The target is 6-carboxy-5,6,7,8-tetrahydropterin synthase.

Target sequence: MFEITVEATFSSGHYLRNYHGKCENPHGHNYRVLVTLQGKELDESGLLLDFKLLKQVMRPVVNYLDHQMINDLKPFDEVNPSAENLARYFYQETSKQMLEMTNGRVSVKDCVMYETDTSMARYFE

Starting minibinder sequence: RHYNFPPEYLRLFNDLWDEHLKGSENANFSERARRDILRVFIILVRWYKRKYPLSPEELREIGRKILLEIAQEYVERELARR

Every structure and outcome here reflects a computed prediction of the interface, not a laboratory measurement.

## Candidate 1: D36T

D36, in the binder's second helix, rests against target N30 and makes a backbone hydrogen bond with it. After D36T, the binder is predicted to bind more loosely than the starting design, which remains the incumbent. Threonine only grazes N30, and the salt bridge from binder R32 to target D117 disappears. Either loss could contribute.

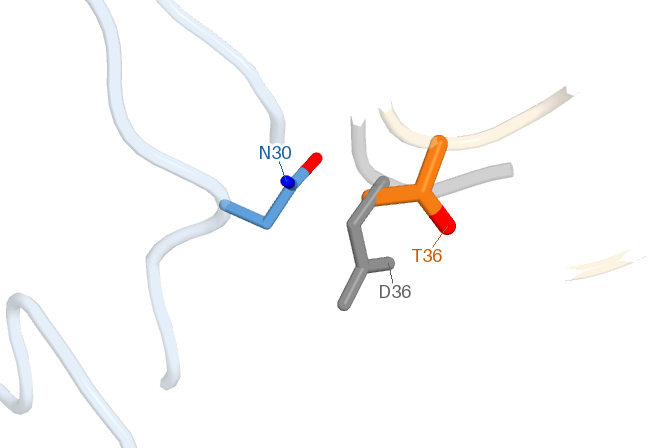
D36T beside target N30, with the old side chain in gray, the new one in orange and the target in blue. Each close-up shows one of several predicted models, with close polar atoms joined by dashes; only those that persist from model to model count as bonds in the text.

## Candidate 2: E8D+I70H

Neither E8, in the binder's first helix, nor I70, in its third, touches the target consistently. Against the incumbent, the predicted binding of E8D+I70H is far better, and both mutations carry forward.

H70 lies against target H27 and hydrogen bonds to it and to the backbone of target G28, while binder Y48 gains contact with target P26. D8 stays out of the interface. Histidine, which offers polar ring atoms that isoleucine lacks, is the likelier cause, though neither mutation is tested alone.

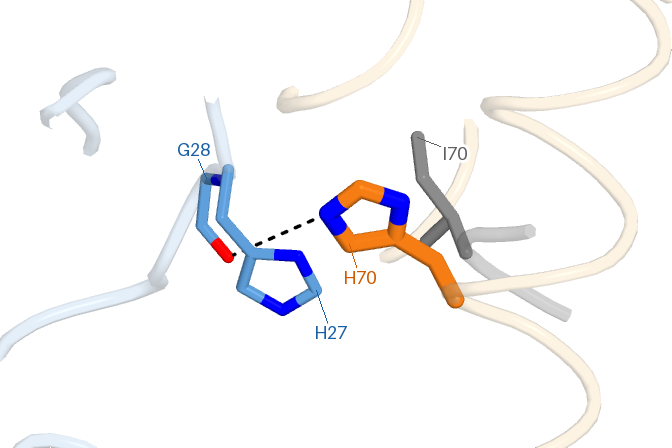
I70H with target H27 and G28.

## Candidate 3: I43Y+L44Y+E73H

In helix 2, binder I43 contacts target S11, S12 and H67, and binder L44 contacts target H27. Binder E73, in helix 3, also touches H27 and hydrogen bonds to it. The variant looks like a far worse binder than the incumbent in the prediction. None of the new side chains can be placed reliably. Two tyrosines may crowd a surface suited to smaller aliphatic residues, but there are no contacts to confirm this.

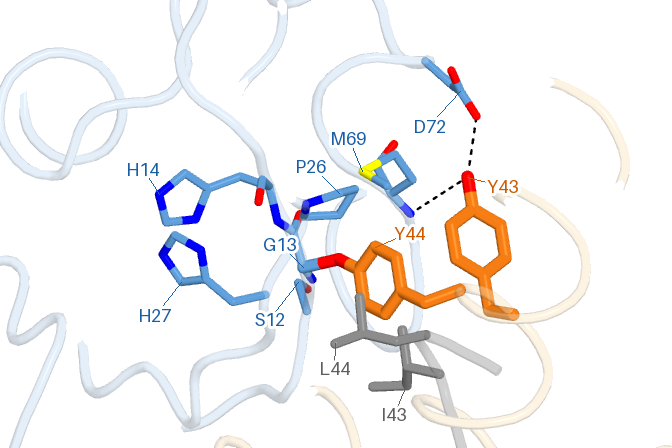
L44Y and I43Y amid target residues including S12, P26, H27 and M69.

## Candidate 4: F5Y

F5, in the binder's N-terminal loop, has no lasting contact with the target. With F5Y, the binder is expected to hold the target more tightly, and this candidate becomes the incumbent. Y5 sits against target H67 and hydrogen bonds to it. Tyrosine adds only a hydroxyl, which probably anchors a ring that previously had no polar attachment.

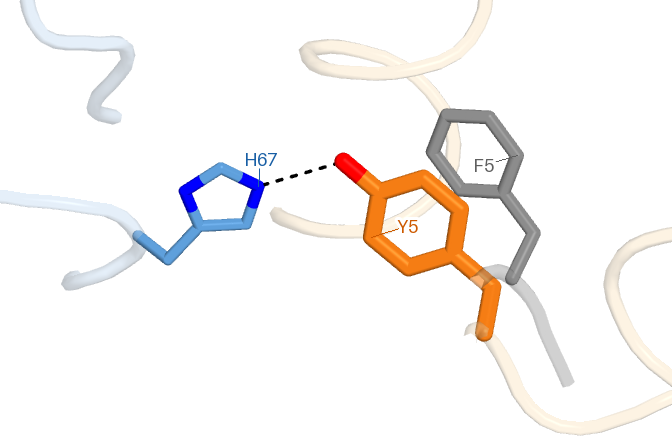
F5Y with target H67.

## Candidate 5: L44F+E69K

Binder L44 lies against target P26 and H27, and binder E69, in helix 3, touches and hydrogen bonds to H27. With L44F+E69K installed, the design is predicted to be a far inferior binder. Neither new residue has a dependable modelled position. As in candidate 3, an aromatic ring replaces L44, which suggests limited room there, although the charge reversal at position 69 may also matter.

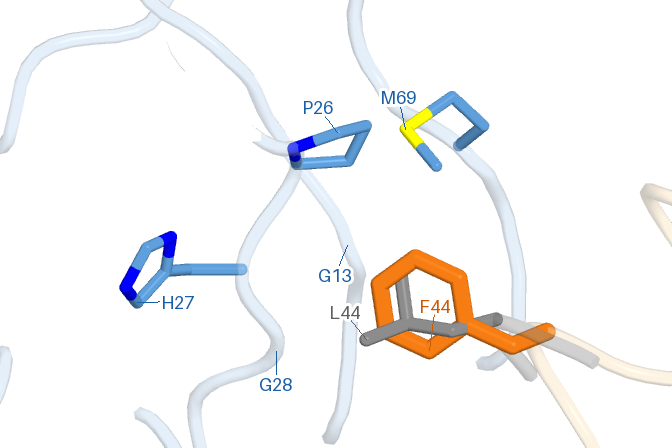
L44F with target G13, P26, H27, G28 and M69.

## Candidate 6: R77N

Binder R77, in helix 3, leans on target T116. After R77N, the binder is expected to bind as before, so the incumbent stays. Asparagine keeps the T116 contact, and binder R1 gains a hydrogen bond to the backbone of target T9. Arginine's length and charge appear unnecessary at position 77.

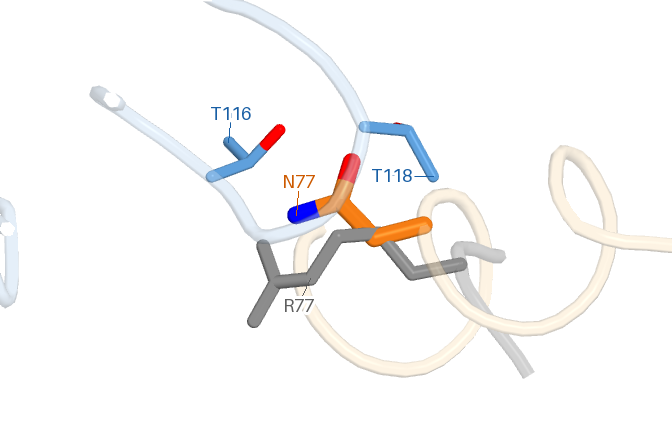
R77N with target T116 and T118.

## Candidate 7: R39V+R50M+R77D

In the binder's helix 2, R39 contacts target S11, while R50 has no regular partner on the target. Binder R77 contacts target T116. Compared with the incumbent, the variant's computed binding is about equivalent, and it is not kept.

Binder V39 only brushes target S11, N30 and H67, and binder M50 remains unengaged. D77 hydrogen bonds to target T116, T118 and the backbone of D117, but brings its negative charge close to that of D117. Repulsion may offset the new bonds.

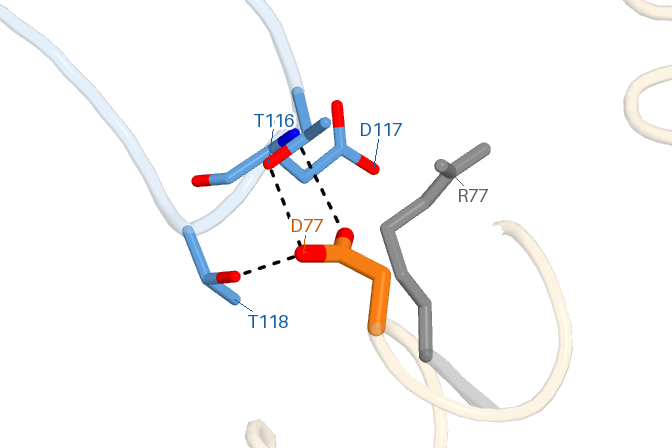
R77D with target T116, D117 and T118.

## Candidate 8: R1K+E69Q

At the binder's N-terminus, R1 hydrogen bonds to target N63 and forms a salt bridge with target D66. Binder E69 hydrogen bonds to target H27. As modelled, R1K+E69Q looks like neither a better nor a worse binder than the incumbent, which stays. K1 only skims target T9 and V62, and Q69 only skims target P26 and H27. The original polar contacts therefore seem to add little, perhaps because water competes for them.

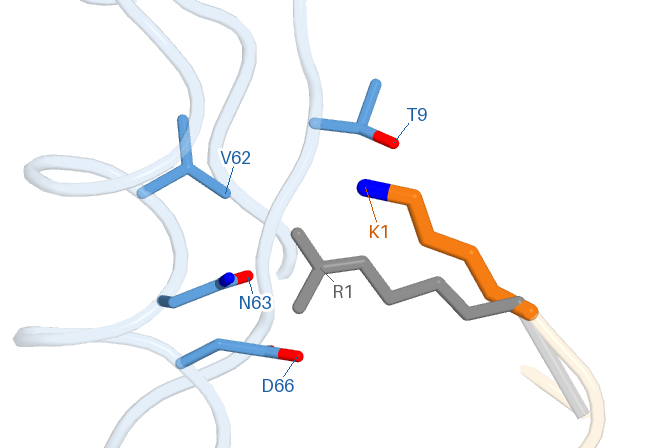
R1K with target T9, V62, N63 and D66.

## Candidate 9: Y48F+E69S+H70F

Binder Y48, in helix 2, touches target P26. Binder E69 and H70 both hydrogen bond to target H27, and H70 also bonds to the target's G28 backbone. Once these mutations are made, the binder is predicted to bind much more loosely.

F48 keeps the P26 contact, but S69 falls out of contact and F70 scarcely meets H27 and G28. A phenyl ring cannot replace histidine's hydrogen bonds, a plausible cause that this combination does not isolate.

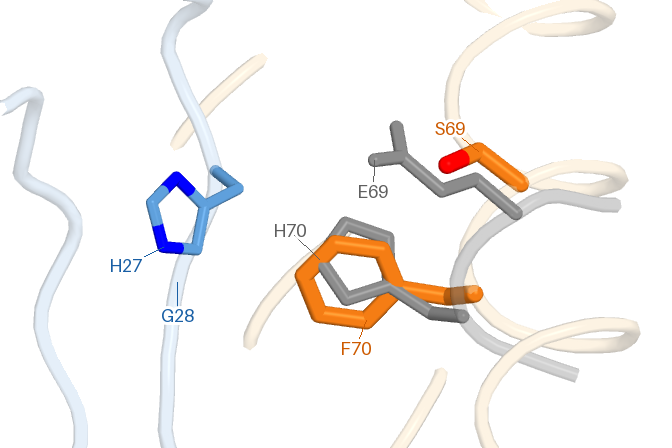
H70F and E69S with target H27 and G28.

## Candidate 10: H70Q+E73H

Binder H70 and E73 each touch and hydrogen bond to target H27, with H70 also bonding to the backbone of target G28. With H70Q+E73H in place, the design is expected to be an inferior binder. Q70 makes only glancing contact and H73 has no stable partner. Binder L44 also loses target P26, and binder E69 no longer rests on H27. Polarity alone seems insufficient here, since hydrogen bonds also depend on reach and orientation.

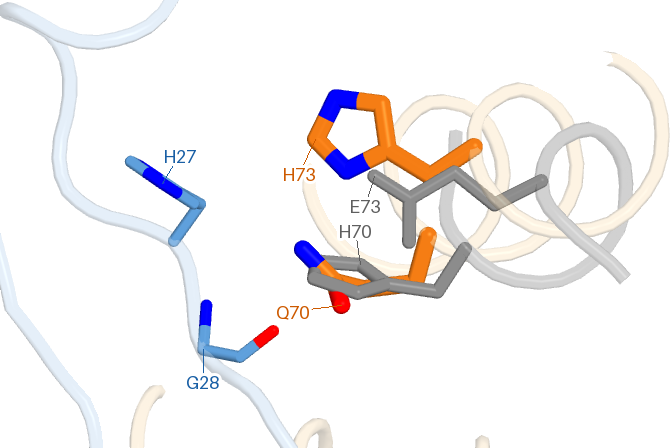
H70Q and E73H with target H27 and G28.

## Candidate 11: D36Y+V40Y+I43S

Along one face of the binder's helix 2, D36 meets target N30, V40 covers target G28 and H29, and I43 meets target S11, S12 and H67. After D36Y+V40Y+I43S, predicted binding is far weaker.

The tyrosines retain the old contacts, and Y40 also reaches N30, but S43 keeps only H67. Binder R39 gains contacts with N30 and H67, while binder Y5 loses H67 and binder Y3 loses its hydrogen bond to target D66. Serine may leave a gap, or the large rings may shift the binder.

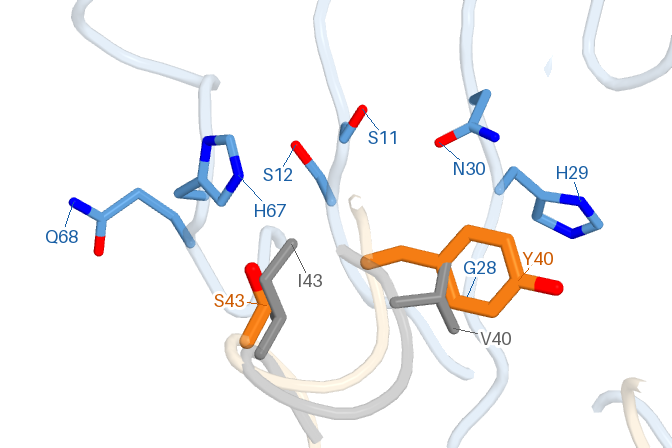
I43S and V40Y with target residues including S11, S12, G28, H29, N30 and H67.

## Candidate 12: R77L

Binder R77 sits against target T116. Set against the incumbent, R77L has roughly equivalent predicted binding and is not carried forward. Leucine makes only faint contact with target T116 and T118, again suggesting that little depends on this side chain.

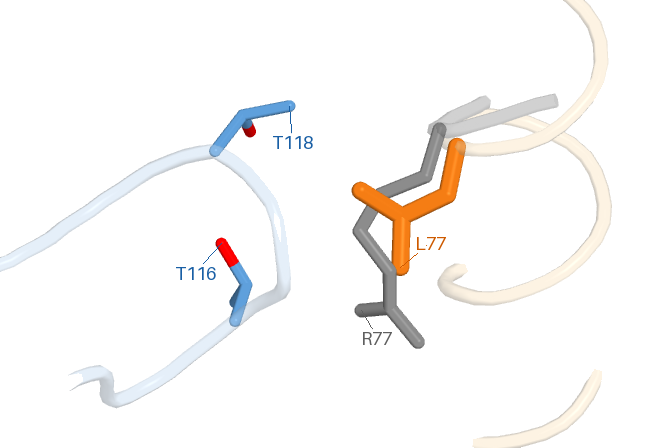
R77L with target T116 and T118.

## Candidate 13: R39M+I43T

Binder R39 and I43 both touch target S11, and I43 also reaches target S12 and H67. The modelled variant looks like a worse binder than the incumbent.

M39 retains S11, whereas T43 trades it for target Q68. Binder R1, Y3 and Y5 lose their hydrogen bonds to target N63, D66 and H67, respectively. As in candidate 11, a smaller polar residue at position 43 coincides with lost loop contacts, so isoleucine's hydrophobic bulk may help seat the binder.

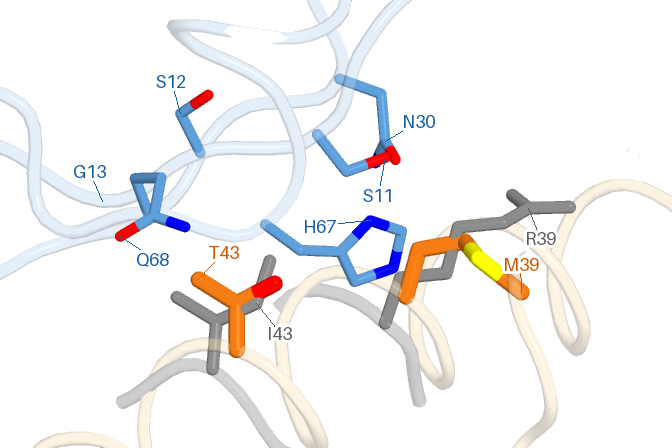
I43T and R39M with target residues including S11, S12, H67 and Q68.

## Candidate 14: Y5Q+R39P+W47V

Binder Y5 bonds to target H67, and binder R39 touches target S11. W47, in the binder's helix 2, spans target Y15, P26 and M69 and hydrogen bonds to target D72. With all three mutated, the binder is predicted to hold the target more loosely.

Q5 disengages, P39 just grazes target S11 and N30, and V47 reaches only M69. Binder R1 and Y3 lose polar contacts too. Any of these could contribute, as could proline's tendency to distort a helix.

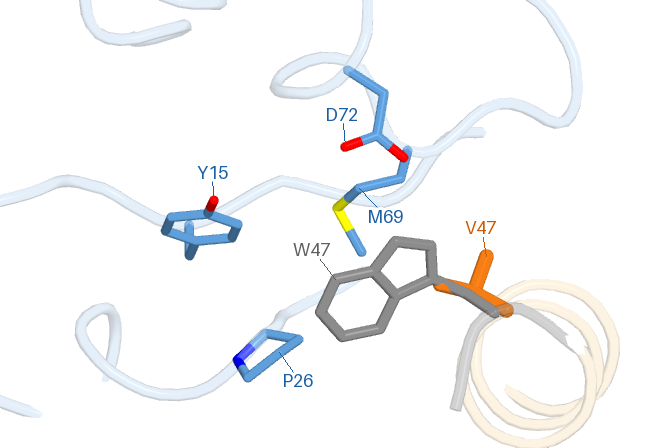
W47V with target Y15, P26, M69 and D72.

## Candidate 15: H70R

Binder H70 rests on target H27 and hydrogen bonds to both it and the target's G28 backbone. With H70R installed, the design is modelled as an inferior binder. Arginine preserves the backbone bond but loses H27, and binder E69 stops resting against that residue. This single mutation suggests that histidine's compact ring is valuable because it engages H27 and G28 together.

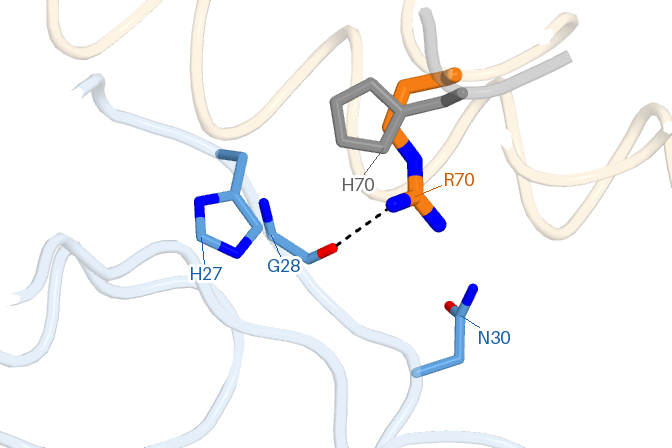
H70R with target H27, G28 and N30.

## Candidate 16: Y3W+V40L+E69H

Binder Y3, in the N-terminal loop, hydrogen bonds to target D66 and touches target H67. Binder V40 covers target G28 and H29, and binder E69 bonds to target H27. After Y3W+V40L+E69H, the binder is predicted to bind much as before, and the incumbent stays.

W3 hydrogen bonds to H67 while binder Y5 lets go of it. Binder L40 and R39 gain contact with target N30 while binder D36 no longer lies against it, and binder H69 still touches H27. The gains and losses appear to balance.

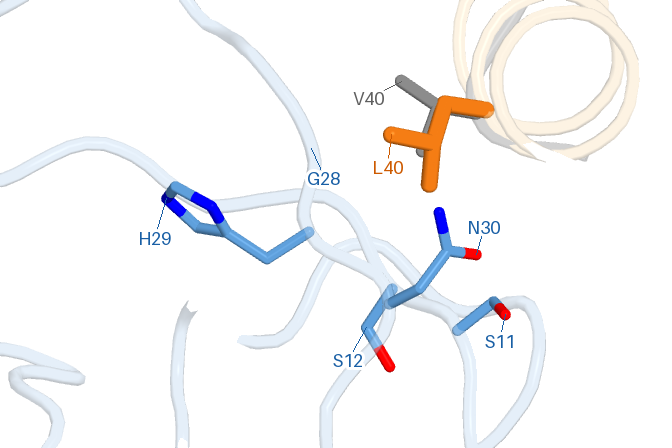
V40L with target S11, S12, G28, H29 and N30.

## Candidate 17: W47V

Binder W47 lies across target Y15, P26 and M69 and hydrogen bonds to target D72. Compared with the incumbent, W47V alone has far worse computed binding.

Valine keeps only M69. Binder R1 also loses its bond to target N63, and binder E69 no longer lies against target H27. A small side chain apparently cannot replace the indole's broad surface and NH donor. The contacts do not explain why the drop is larger than in candidate 14, which includes this mutation.

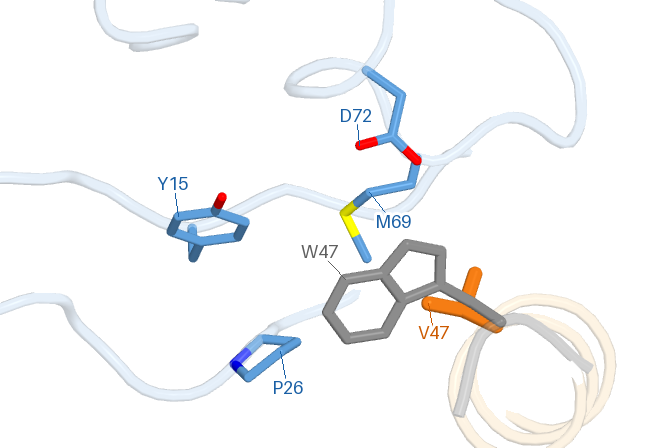
W47V beside target Y15, P26, M69 and D72.

## Candidate 18: R39A+I42Y+R77N

Binder R39 touches target S11, binder I42 in helix 2 has no consistent target contact, and binder R77 touches target T116. In the prediction, this variant looks like a better binder than the incumbent, and all three mutations are kept.

Y42 settles against target H67, A39 makes only marginal contacts, and N77 keeps T116. Binder R46 gains a hydrogen bond to the H67 backbone, and binder H70 now also rests on target G28. Since R77N alone is neutral, the gain probably comes from the new ring, the room left by alanine, or both.

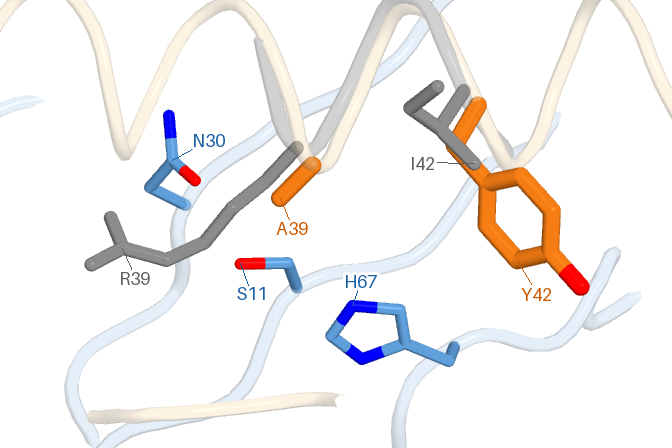
R39A and I42Y with target S11, N30 and H67.

## Final design

Candidate 18 is the best design overall, carrying F5Y+E8D+R39A+I42Y+I70H+R77N. Its predicted binding is far better than that of the start, and its interface is modelled with confidence.

Final sequence: RHYNYPPDYLRLFNDLWDEHLKGSENANFSERARRDILAVFYILVRWYKRKYPLSPEELREIGRKILLEHAQEYVENELARR

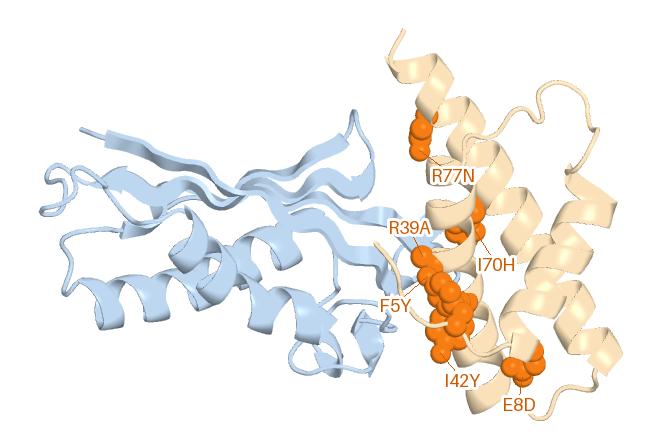
The final complex, with the target in pale blue, the binder in pale orange and side chains that differ from the start as orange spheres.

## What this target wants from a binder

The predictions favor tryptophan at binder position 47, covering target Y15, P26 and M69 and bonding to D72, and histidine at 70, engaging target H27 and G28. They also favor tyrosine over phenylalanine at 5, beside target H67. Single mutations support all three, and each residue combines a flat ring with a hydrogen bonding group. Binder Y3, Y42 and R46 add further contact around H67.

Along helix 2, aspartate is favored over threonine at 36, facing target N30. Combined mutations point, less firmly, to medium-sized aliphatic residues: valine or leucine at 40, isoleucine at 43 and leucine at 44. Binder positions 1, 39, 69 and 77 accept at least some substitutions without a predicted penalty.

The predictions argue against shrinking binder W47 or replacing H70. Aromatic rings at 40, 43 or 44 and small polar residues at 43 also look worth avoiding, although each appears only alongside other mutations. An acidic side chain near target D117 shows no net benefit in the combination tried, even with added hydrogen bonds.